# Mutational analysis of a minibinder against a lipocalin-like protein

A loop arginine stood out at the target site, lying against the binder's first helix and forming a salt bridge with its third. The target was a lipocalin-like domain-containing protein from Pseudoxanthomonas suwonensis, and the binder was a 63-residue helical minibinder.

Target sequence: MKSRRSMMFVLLPLLSLAGGAQAATDACVVGTWEPVGNAATDWMQRNAPGMQVAIAQQQGTLEFRGDGSYAAGGSAEATATSASGMSATTRDAQFQAQGSWSTAGGRLTLRPSRESTSGTMKIQVPGGRTLEMPMPRGPAQVQDMQYACSGAELETRMAIRNATPIVQRYRRLR

Starting binder: MSELFKEIEEAIRDFSKDEREAVRLLEYLYLSYTNGDYTGSPDSELFIFVEAAKEIRRKFRES

Predicted starting complex, target first:
């Protein structure tokens, strides 16, 4: 009864037979990644052309670990401006998430166990009024997206409603 | 997704023009800030944006 020494090959078929076993973790995905480009701005231009979003800076990392855990964190400074001249700008906006991940059939699933956001939104209304409020917070939710991984590059495609997907590209840091 | 935006629009139907515009700005800032992380679950997204819309309305009426 020594599953550790001779049962590695047998365990793979047993995981398949267990019915509830998770699919294998794609080794290409394991690593630390940083975003390339601005997926949210690209998506906005396709789906809301009358609204402008300008990203002044974006920083973040996405780490996938071989044990099936992940951690993500980042910050951004962005301004959204409407056709009426109202604008909103983020201040000290940061997010973090952690949880588990898995891959199956060209799909990447994230199951967050903890998410947090911080920072404020400053709204400038035509006519001089300025308002501040916290960035919204909500419960963690499962993300399921298509992905492609090729050593130095990771791409995810997240379906959004019935619009075109959000396509985020990453480069490997390690 | 058009269904999610329709539900948000209905929830803020009686908001003023400026209040509704601020909700739309929040929607797009939030998506850019989170890099779309919240767009995979309609129920969670609706909750987040409706609660944020209520906060926007409260801020407009307090100031």
């Amino acid at each position: 009864m020594k599953s550790r020494r001779s049962m590695m090959f047998v365990l793979l078929p047993l995981l398949s037979l267990a019915g509830g076993a998770q699919a294998a973790t794609d080794a290409c995905v394991v690593g630390t990644w940083e975003p390339v480009g601005n997926a949210a701005t690209d998506w906005m231009q396709r789906n809301a052309p009358g609204m402008q979003v300008a990203i002044a800076q974006q920083q973040g990392t996405l780490e996938f670990r071989g044990d099936g855990s992940y951690a993500a964190g980042g910050s951004a400074e962005a301004t959204a401006t409407s056709a009426s001249g109202m604008s909103a700008t983020t201040r000290d906006a940061q997010f973090q998430a952690q949880g588990s991940w898995s891959t199956a059939g060209g799909r990447l699933t994230l199951r967050p166990s903890r998410e947090s956001t911080s920072g404020t939104m400053k709204i400038q209304v035509p006519g001089g009024r300025t308002l501040e409020m916290p960035m919204p917070r909500g419960p963690a939710q499962v993300q399921d997206m298509q992905y492609a991984c090729s050593g130095a590059e990771l791409e995810t495609r997240m379906a959004i409603r019935n619009a075109t997907p959000i396509v985020q590209r990453y480069r490997r840091l390690r | 997704m058009s269904e999610l935006f329709k539900e948000i629009e209905e929830a803020i139907r009686d908001f003023s023009k400026d209040e509704r515009e601020a909700v739309r700005l929040l929607e797009y800032l939030y998506l850019s800030y989170t890099n779309g992380d919240y767009t995979g679950s309609p129920d969670s997204e609706l909750f987040i944006f409706v609660e944020a819309a209520k906060e926007i309305r409260r801020k407009f009426r307090e100031s």

All structures and changes in binding were computed, not measured. Each mutant was made from and compared with the reference, the best design up to that point. Mutated residues always belonged to the binder, and their contact partners to the target.

## 1. E21->D + Y30->L + T39->S

E21 hydrogen-bonded to target S82 and touched M86, Y30 rested on P136, and T39 grazed the target. Predicted binding showed a loss relative to the reference. No reliable pose emerged, so contacts could not explain the loss.

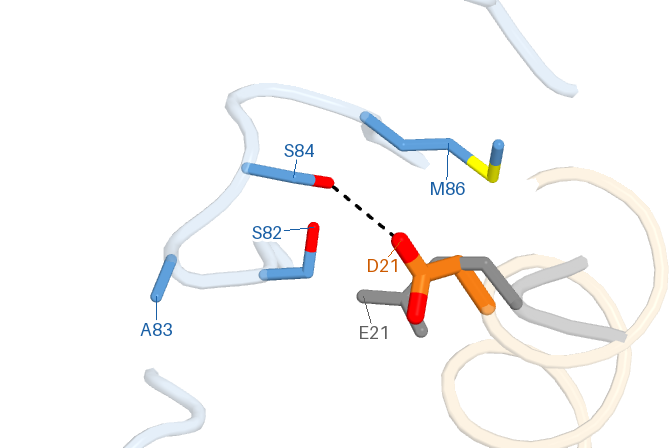
E21->D near target S82, S84 and M86, with the old side chain gray, the new one orange and target residues blue. Dashes in these pictures mark polar contacts in a single prediction; some don't hold up in repeat predictions, and the text doesn't count them.

## 2. Y28->H + D37->F

Y28 lay against target M44, A48 and M51, and the D37 backbone hydrogen-bonded to Q143. With these mutations, the binder was predicted to hold the target more firmly, and it became the reference.

H28 kept the tyrosine's partners, added V53 and hydrogen-bonded to the A48 backbone, while F37 found no stable partner. A compact ring with a hydrogen-bond donor may suit this methionine-rich patch, although neither mutation was isolated.

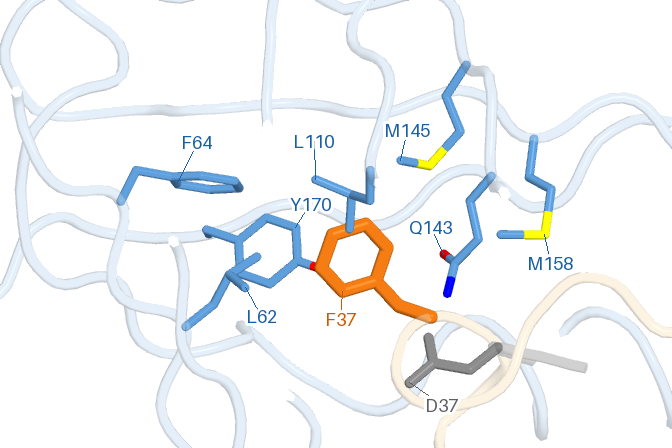
D37->F with target L62, L110, Q143, M145 and Y170.

## 3. L31->Q + D43->H

L31 touched target M44, while D43 contacted I160 and hydrogen-bonded to the R161 backbone. The pair yielded a binder expected to grip less firmly than the reference. Q31 still reached M44, but H43 only brushed R161. A polar amide beside methionine, or the loss of an acid near arginine, could have been responsible.

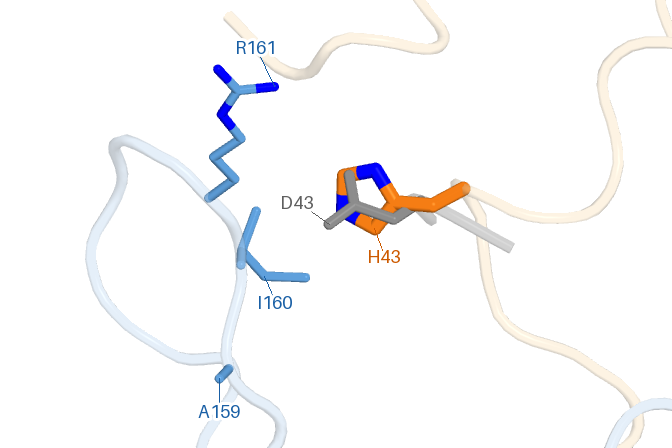
D43->H beside target A159, I160 and R161.

## 4. E21->D + H28->Y

E21 hydrogen-bonded to target S82 and S84, and H28 to the A48 backbone. The combination was predicted to be detrimental to binding. D21, shorter by one methylene, retained S84 but lost S82, and Y28 preserved the packing without the backbone bond. Either missing hydrogen bond may have mattered.

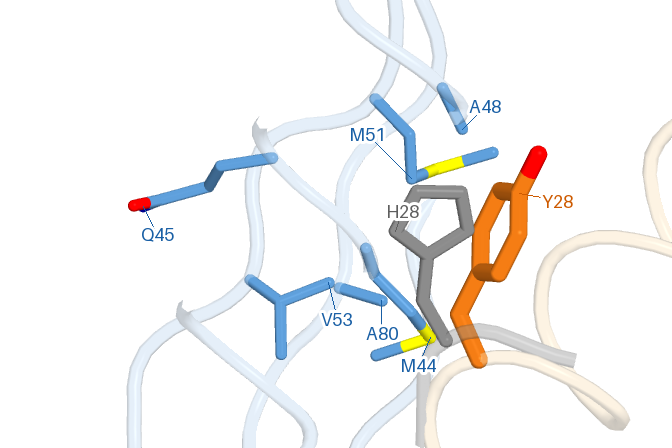
H28->Y among target M44, A48, M51 and V53.

## 5. G36->P

G36, late in helix 2, made only marginal contact with target A40. Computed binding was on a par with the reference, which was retained. P36 met target P35 and Q168 and formed a backbone hydrogen bond to Y170. Binder Y33, however, lost its bond to the target Q94 backbone, so gains and losses may have cancelled.

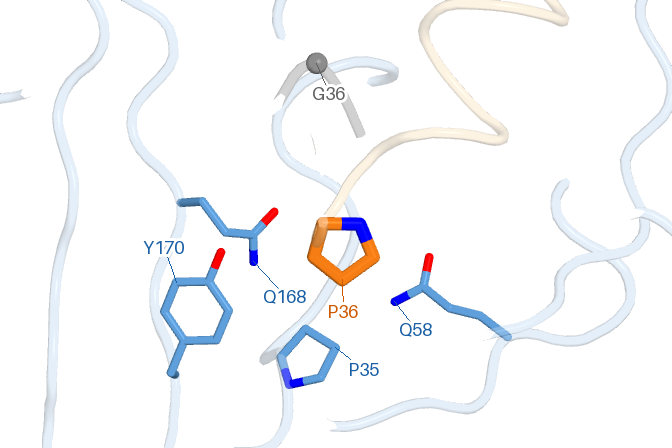
G36->P near target P35, Q168 and Y170, with the old binder superimposed on the new pose.

## 6. E3->N + Y38->R + F60->V + S63->D

E3 grazed target N162, Y38 touched F95, F60 covered V125 and L131, and S63 hydrogen-bonded to R129. With these mutations, the modelled binder held the target far less firmly. It could not be placed reliably, leaving the cause unresolved. A charge near F95 and the removal of a large ring from V125 and L131 were plausible liabilities.

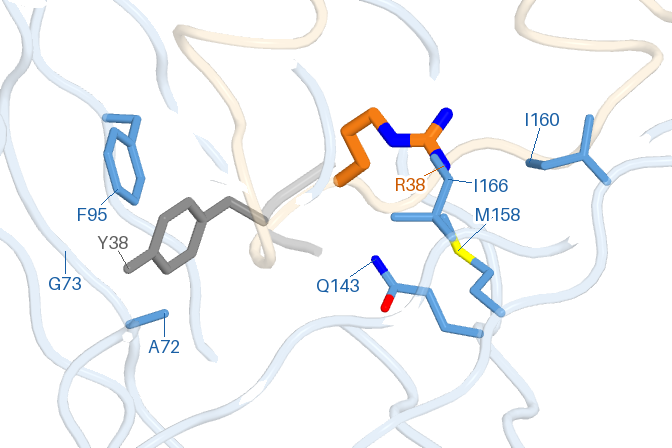
Y38->R with target A72, F95, Q143 and M158.

## 7. L29->M + E55->M

L29, in helix 2, sat on target strand residues A78, T79, A80, A88, T89, T90 and M121, while E55 touched M133. The mutations yielded a far weaker predicted grip.

M29 lost M121, and neighbouring binder H28 lost its bond to A48, although M55 added P134 and P136. Branched leucine may have fitted this surface of small side chains better than flexible methionine.

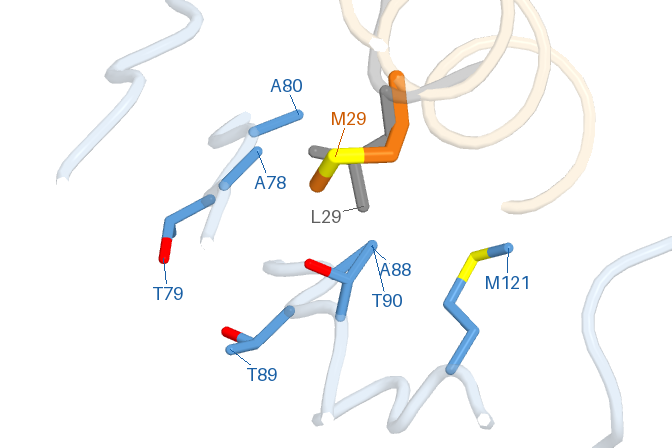
L29->M against target A78, A80, A88, T90 and M121.

## 8. N35->Q + T39->P + E45->Y + I48->L

N35 skimmed target A40 and Q168, loop residue T39 touched F95, E45 had no persistent partner, and I48 lay along P136 to G138. The set was predicted to benefit binding and was carried forward.

P39 nestled among L62, L110, M145 and T156, and Q35 settled on A40. L48 kept P136 and R137, while Y45 made no lasting contact. Seating a rigid, nonpolar proline in a largely hydrophobic pocket was a likely contribution, though it was not tested alone.

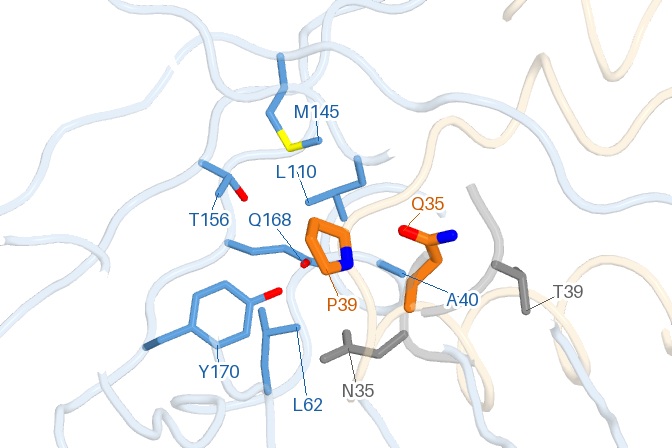
T39->P + N35->Q near target A40, L62, L110, M145 and T156, with the old binder superimposed on the new pose.

## 9. D18->E

D18, early in helix 2, rested against target M86. Predicted binding showed a gain over the reference, and E18 was kept. It formed a salt bridge with target R129, suggesting that the extra methylene brought the carboxylate within reach of the arginine.

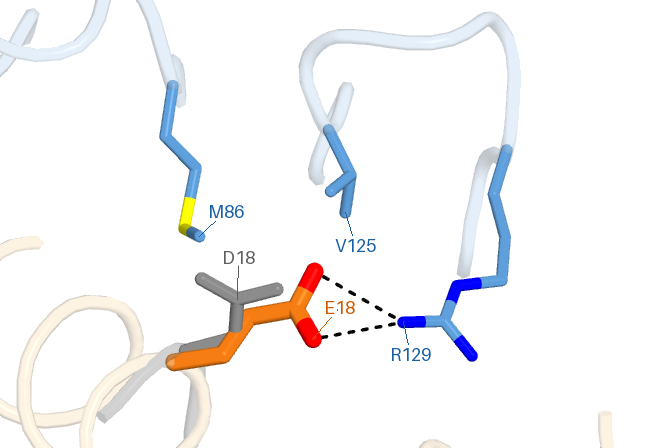
D18->E near target M86, V125 and R129.

## 10. Y30->F + F37->L + L48->F

Y30 touched target M135 and P136, F37 now spanned Q58 to G60 and G74 to A76, and L48 met P136 and R137. So mutated, the binder was expected to hold the target less firmly.

F30 kept its packing and F48 shifted toward P139, but L37 reached only Q58 and G74. Leucine probably covered these glycine-containing strands less well than a flat ring.

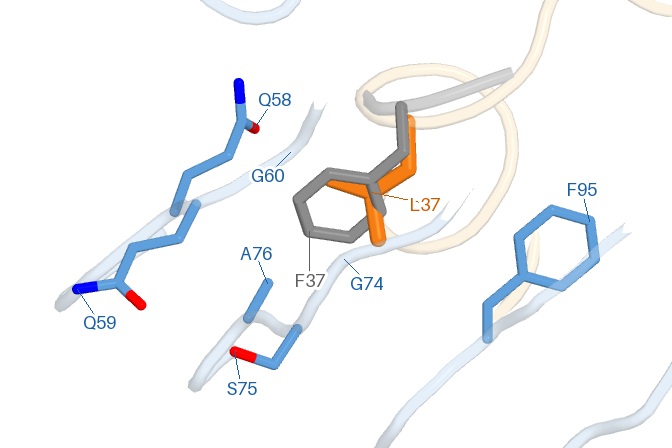
F37->L over target Q58 to G60 and G74 to A76.

## 11. L26->F + Y33->V + T34->V

L26 contacted target M121 and P136, and T34 touched F95. Y33 packed broadly and hydrogen-bonded to the backbone of A93 to F95. The mutations yielded a binder with a firmer predicted grip, which became the reference.

F26 kept the same partners, V34 met T117, and V33 retained A76, A93 and M135 without the hydrogen bonds. These contacts did not readily explain the gain, though less bulk at position 33 may have let the helix and following loop seat better.

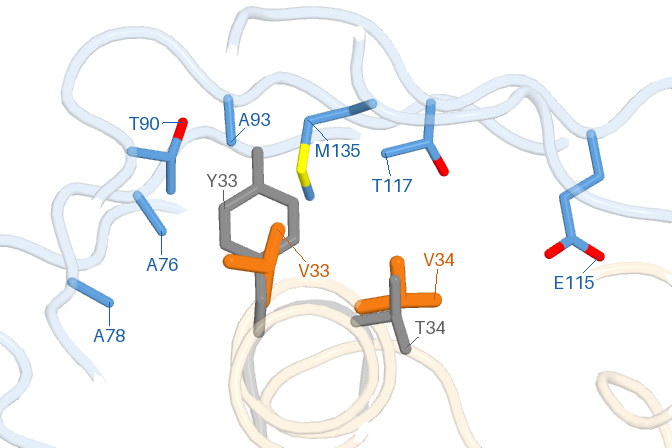
Y33->V + T34->V with target A76, A93, T117 and M135.

## 12. E3->S + F37->I

E3 touched target R161 and hydrogen-bonded to N162, while F37 covered P35 and Q58 to G60. The pair was predicted to be neutral for binding and was not adopted.

S3 scarcely reached R161, whereas I37 contacted P35, G60 and G74 and preserved a backbone bond to Y170. The E3 contacts appeared dispensable, and position 37 did not seem to require a ring.

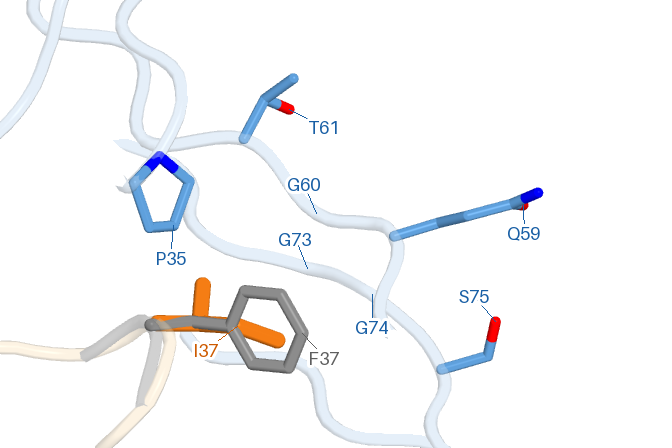
F37->I near target P35, Q59, G60 and G74.

## 13. S41->I

Loop residue S41 touched target M158 and bonded through its backbone to Q143. The computed result was a loss of binding relative to the reference. I41 exchanged those partners for I166, and binder Y30 lost its hydrogen bond to target T117. The bulkier, branched side chain probably displaced the loop.

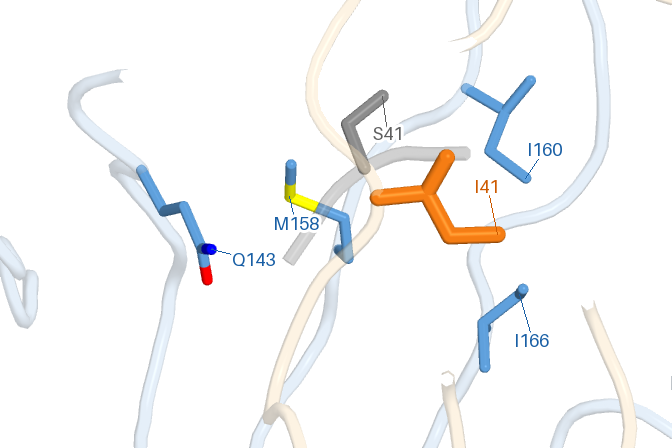
S41->I with target Q143, M158, I160 and I166.

## 14. F26->L + F37->D + Y38->F + P39->T

F26 touched target M121 and P136, F37 covered P35 and Q58 to G60, and P39 occupied the L62 pocket. Y38 now hydrogen-bonded to Y70 amid A72, F95, A97, L110 and E115. With these mutations, the binder held the target less firmly in the model.

L26 kept its partners, but D37 had no stable contact, F38 met only L62, and T39 left the pocket. Added polarity at positions 37 and 39, or the missing tyrosine hydroxyl, may have unseated this segment.

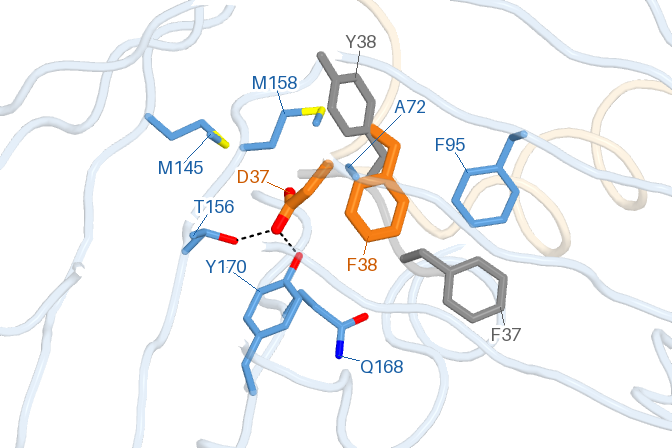
Y38->F + F37->D with target A72, F95, Q168 and Y170.

## 15. L29->Q + L48->H

L29 lay on the target's alanine and threonine patch, and L48 along P136 to G138. The pair yielded a binder predicted to grip far less firmly than the reference.

Q29 hydrogen-bonded to T90 and the backbones of A78 and A80, while H48 bonded to the G138 backbone but lost P136. The new bonds probably failed to repay the cost of stripping water from polar side chains.

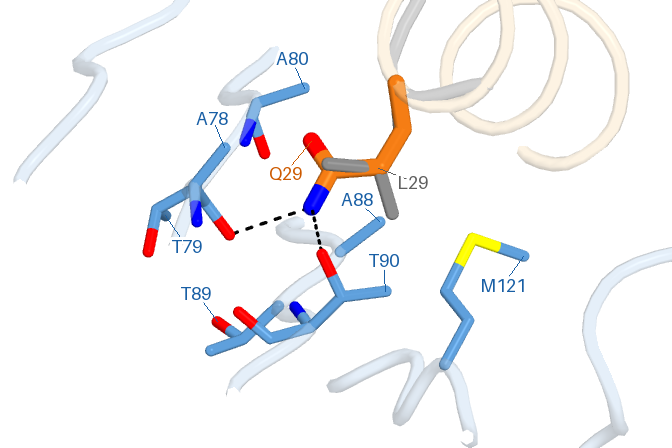
L29->Q against target A78, A80, T90 and M121.

## 16. H28->M + Y38->V + P39->Y + S41->T

H28 hydrogen-bonded to target A48, Y38 to Y70 and S41 to Q143, while P39 filled the L62 pocket. The set was predicted to impair binding.

M28 and T41 kept their packing but lost the hydrogen bonds, and V38 and Y39 merely grazed Q143. Shifting the tyrosine along by one position apparently could not reproduce the loop's fit.

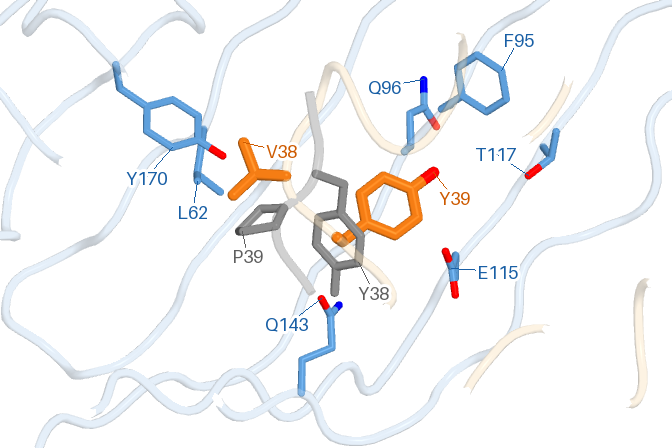
Y38->V + P39->Y with target L62, F95, E115 and Q143.

## 17. E21->D + I56->V

E21 bonded to target S82 and S84, and I56 in helix 3 touched I123 and M133. Modelled binding fell below that of the reference. D21 again lost S82, and V56 lost I123. Each side chain was one carbon shorter, so insufficient reach was the simplest interpretation.

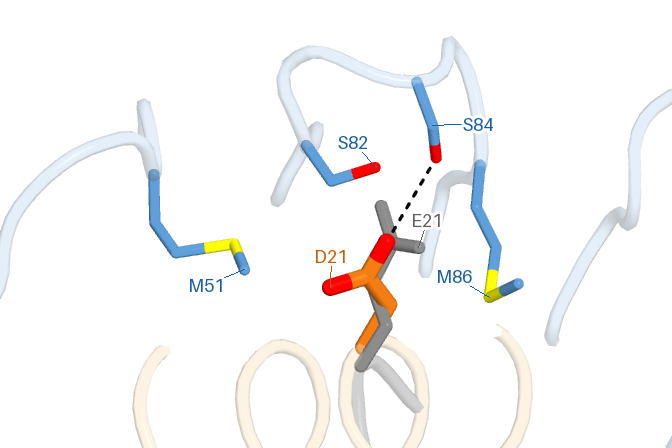
E21->D beside target S82, S84 and M86.

## 18. F5->Y + L29->F + Y30->F + S32->K

F5 touched target W43 and A48, and L29 lay on its strand patch. Y30 hydrogen-bonded to T117 and the P136 and G138 backbones, and S32 to N38 and T41. With these mutations, the predicted hold on the target was far weaker.

F30 lost the tyrosine's bonds, and Y5 traded A48 for N47. F29 and K32 gained partners, including M135 and I55 respectively, but their bulk may have disturbed the seating of helix 2.

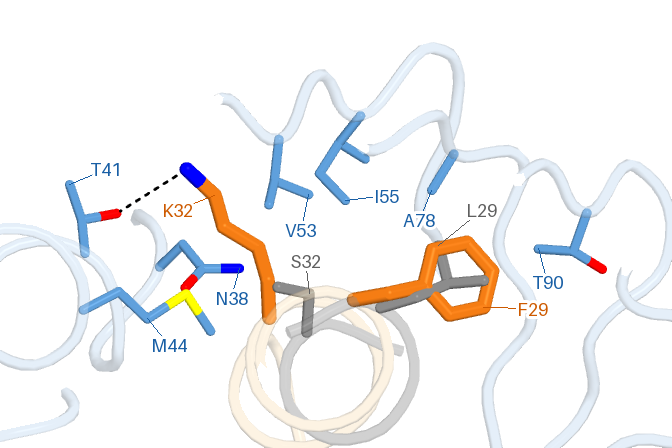
L29->F + S32->K among target N38, T41, I55, A78 and T90.

## 19. L29->M + S32->T + G36->S + D43->N

L29 covered the patch containing target A88 and T89, and S32 bonded to N38 and T41. G36 lay loosely near N38, and D43 near I160. The mutations yielded a binder with a weaker computed grip.

T32 added V53 and I55, and S36 hydrogen-bonded to N38, but M29 lost A88 and T89, and N43 had no lasting partner. A poorer fit of methionine at position 29 was again plausible.

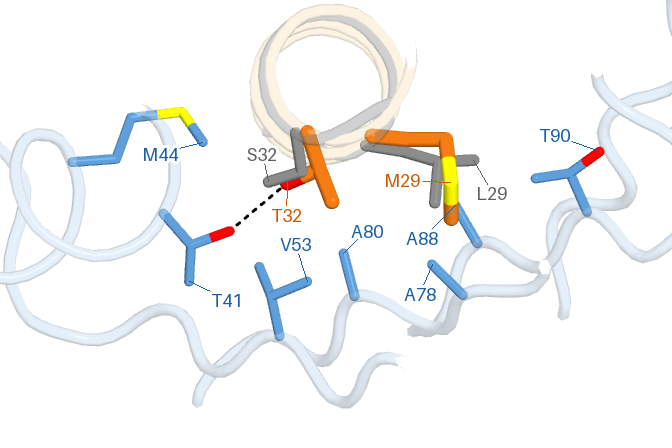
L29->M + S32->T with target T41, V53, A78, A88 and T90.

## The best design and the target's preferences

Mutant 11 was the best design overall, with predicted binding far better than that of the starting binder and a confidently modelled interface. It carried D18->E + L26->F + Y28->H + Y33->V + T34->V + N35->Q + D37->F + T39->P + E45->Y + I48->L.

Final binder: MSELFKEIEEAIRDFSKEEREAVRLFEHLYLSVVQGFYPGSPDSYLFLFVEAAKEIRRKFRES

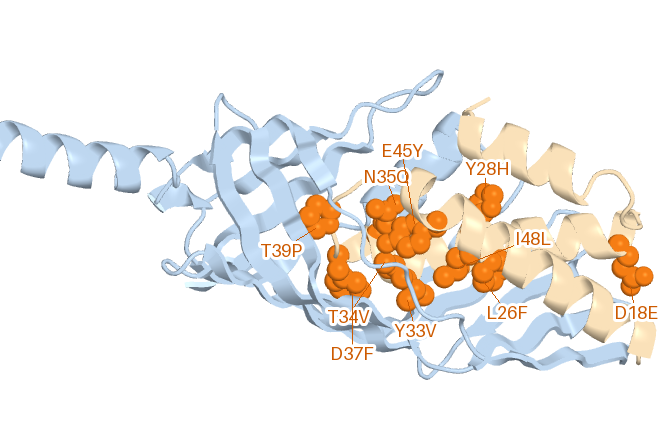
The final complex, with the target pale blue, the binder pale orange and side chains that differ from the start as orange spheres.

Along binder helix 2, the predictions favored leucine at 29 on the target's alanine and threonine patch, histidine at 28 by the A48 backbone, tyrosine at 30 by T117, and glutamate at 21 reaching S82 and S84. Glutamate at 18 was the only gain traced to a single mutation, although in the final model it lay against V125 without the R129 salt bridge. Most other preferences were inferred from combined mutations.

At the end of that helix and in the following loop, the predictions favored valines at 33 and 34, phenylalanine or isoleucine at 37, tyrosine at 38 bonded to target Y70, proline at 39 in the hydrophobic pocket, and serine at 41. In helix 3, they favored keeping nonpolar L48, I56 and F60. They disfavored replacing L29, shortening E21, enlarging S41 or disrupting Y38 and P39, even when the mutant gained new contacts.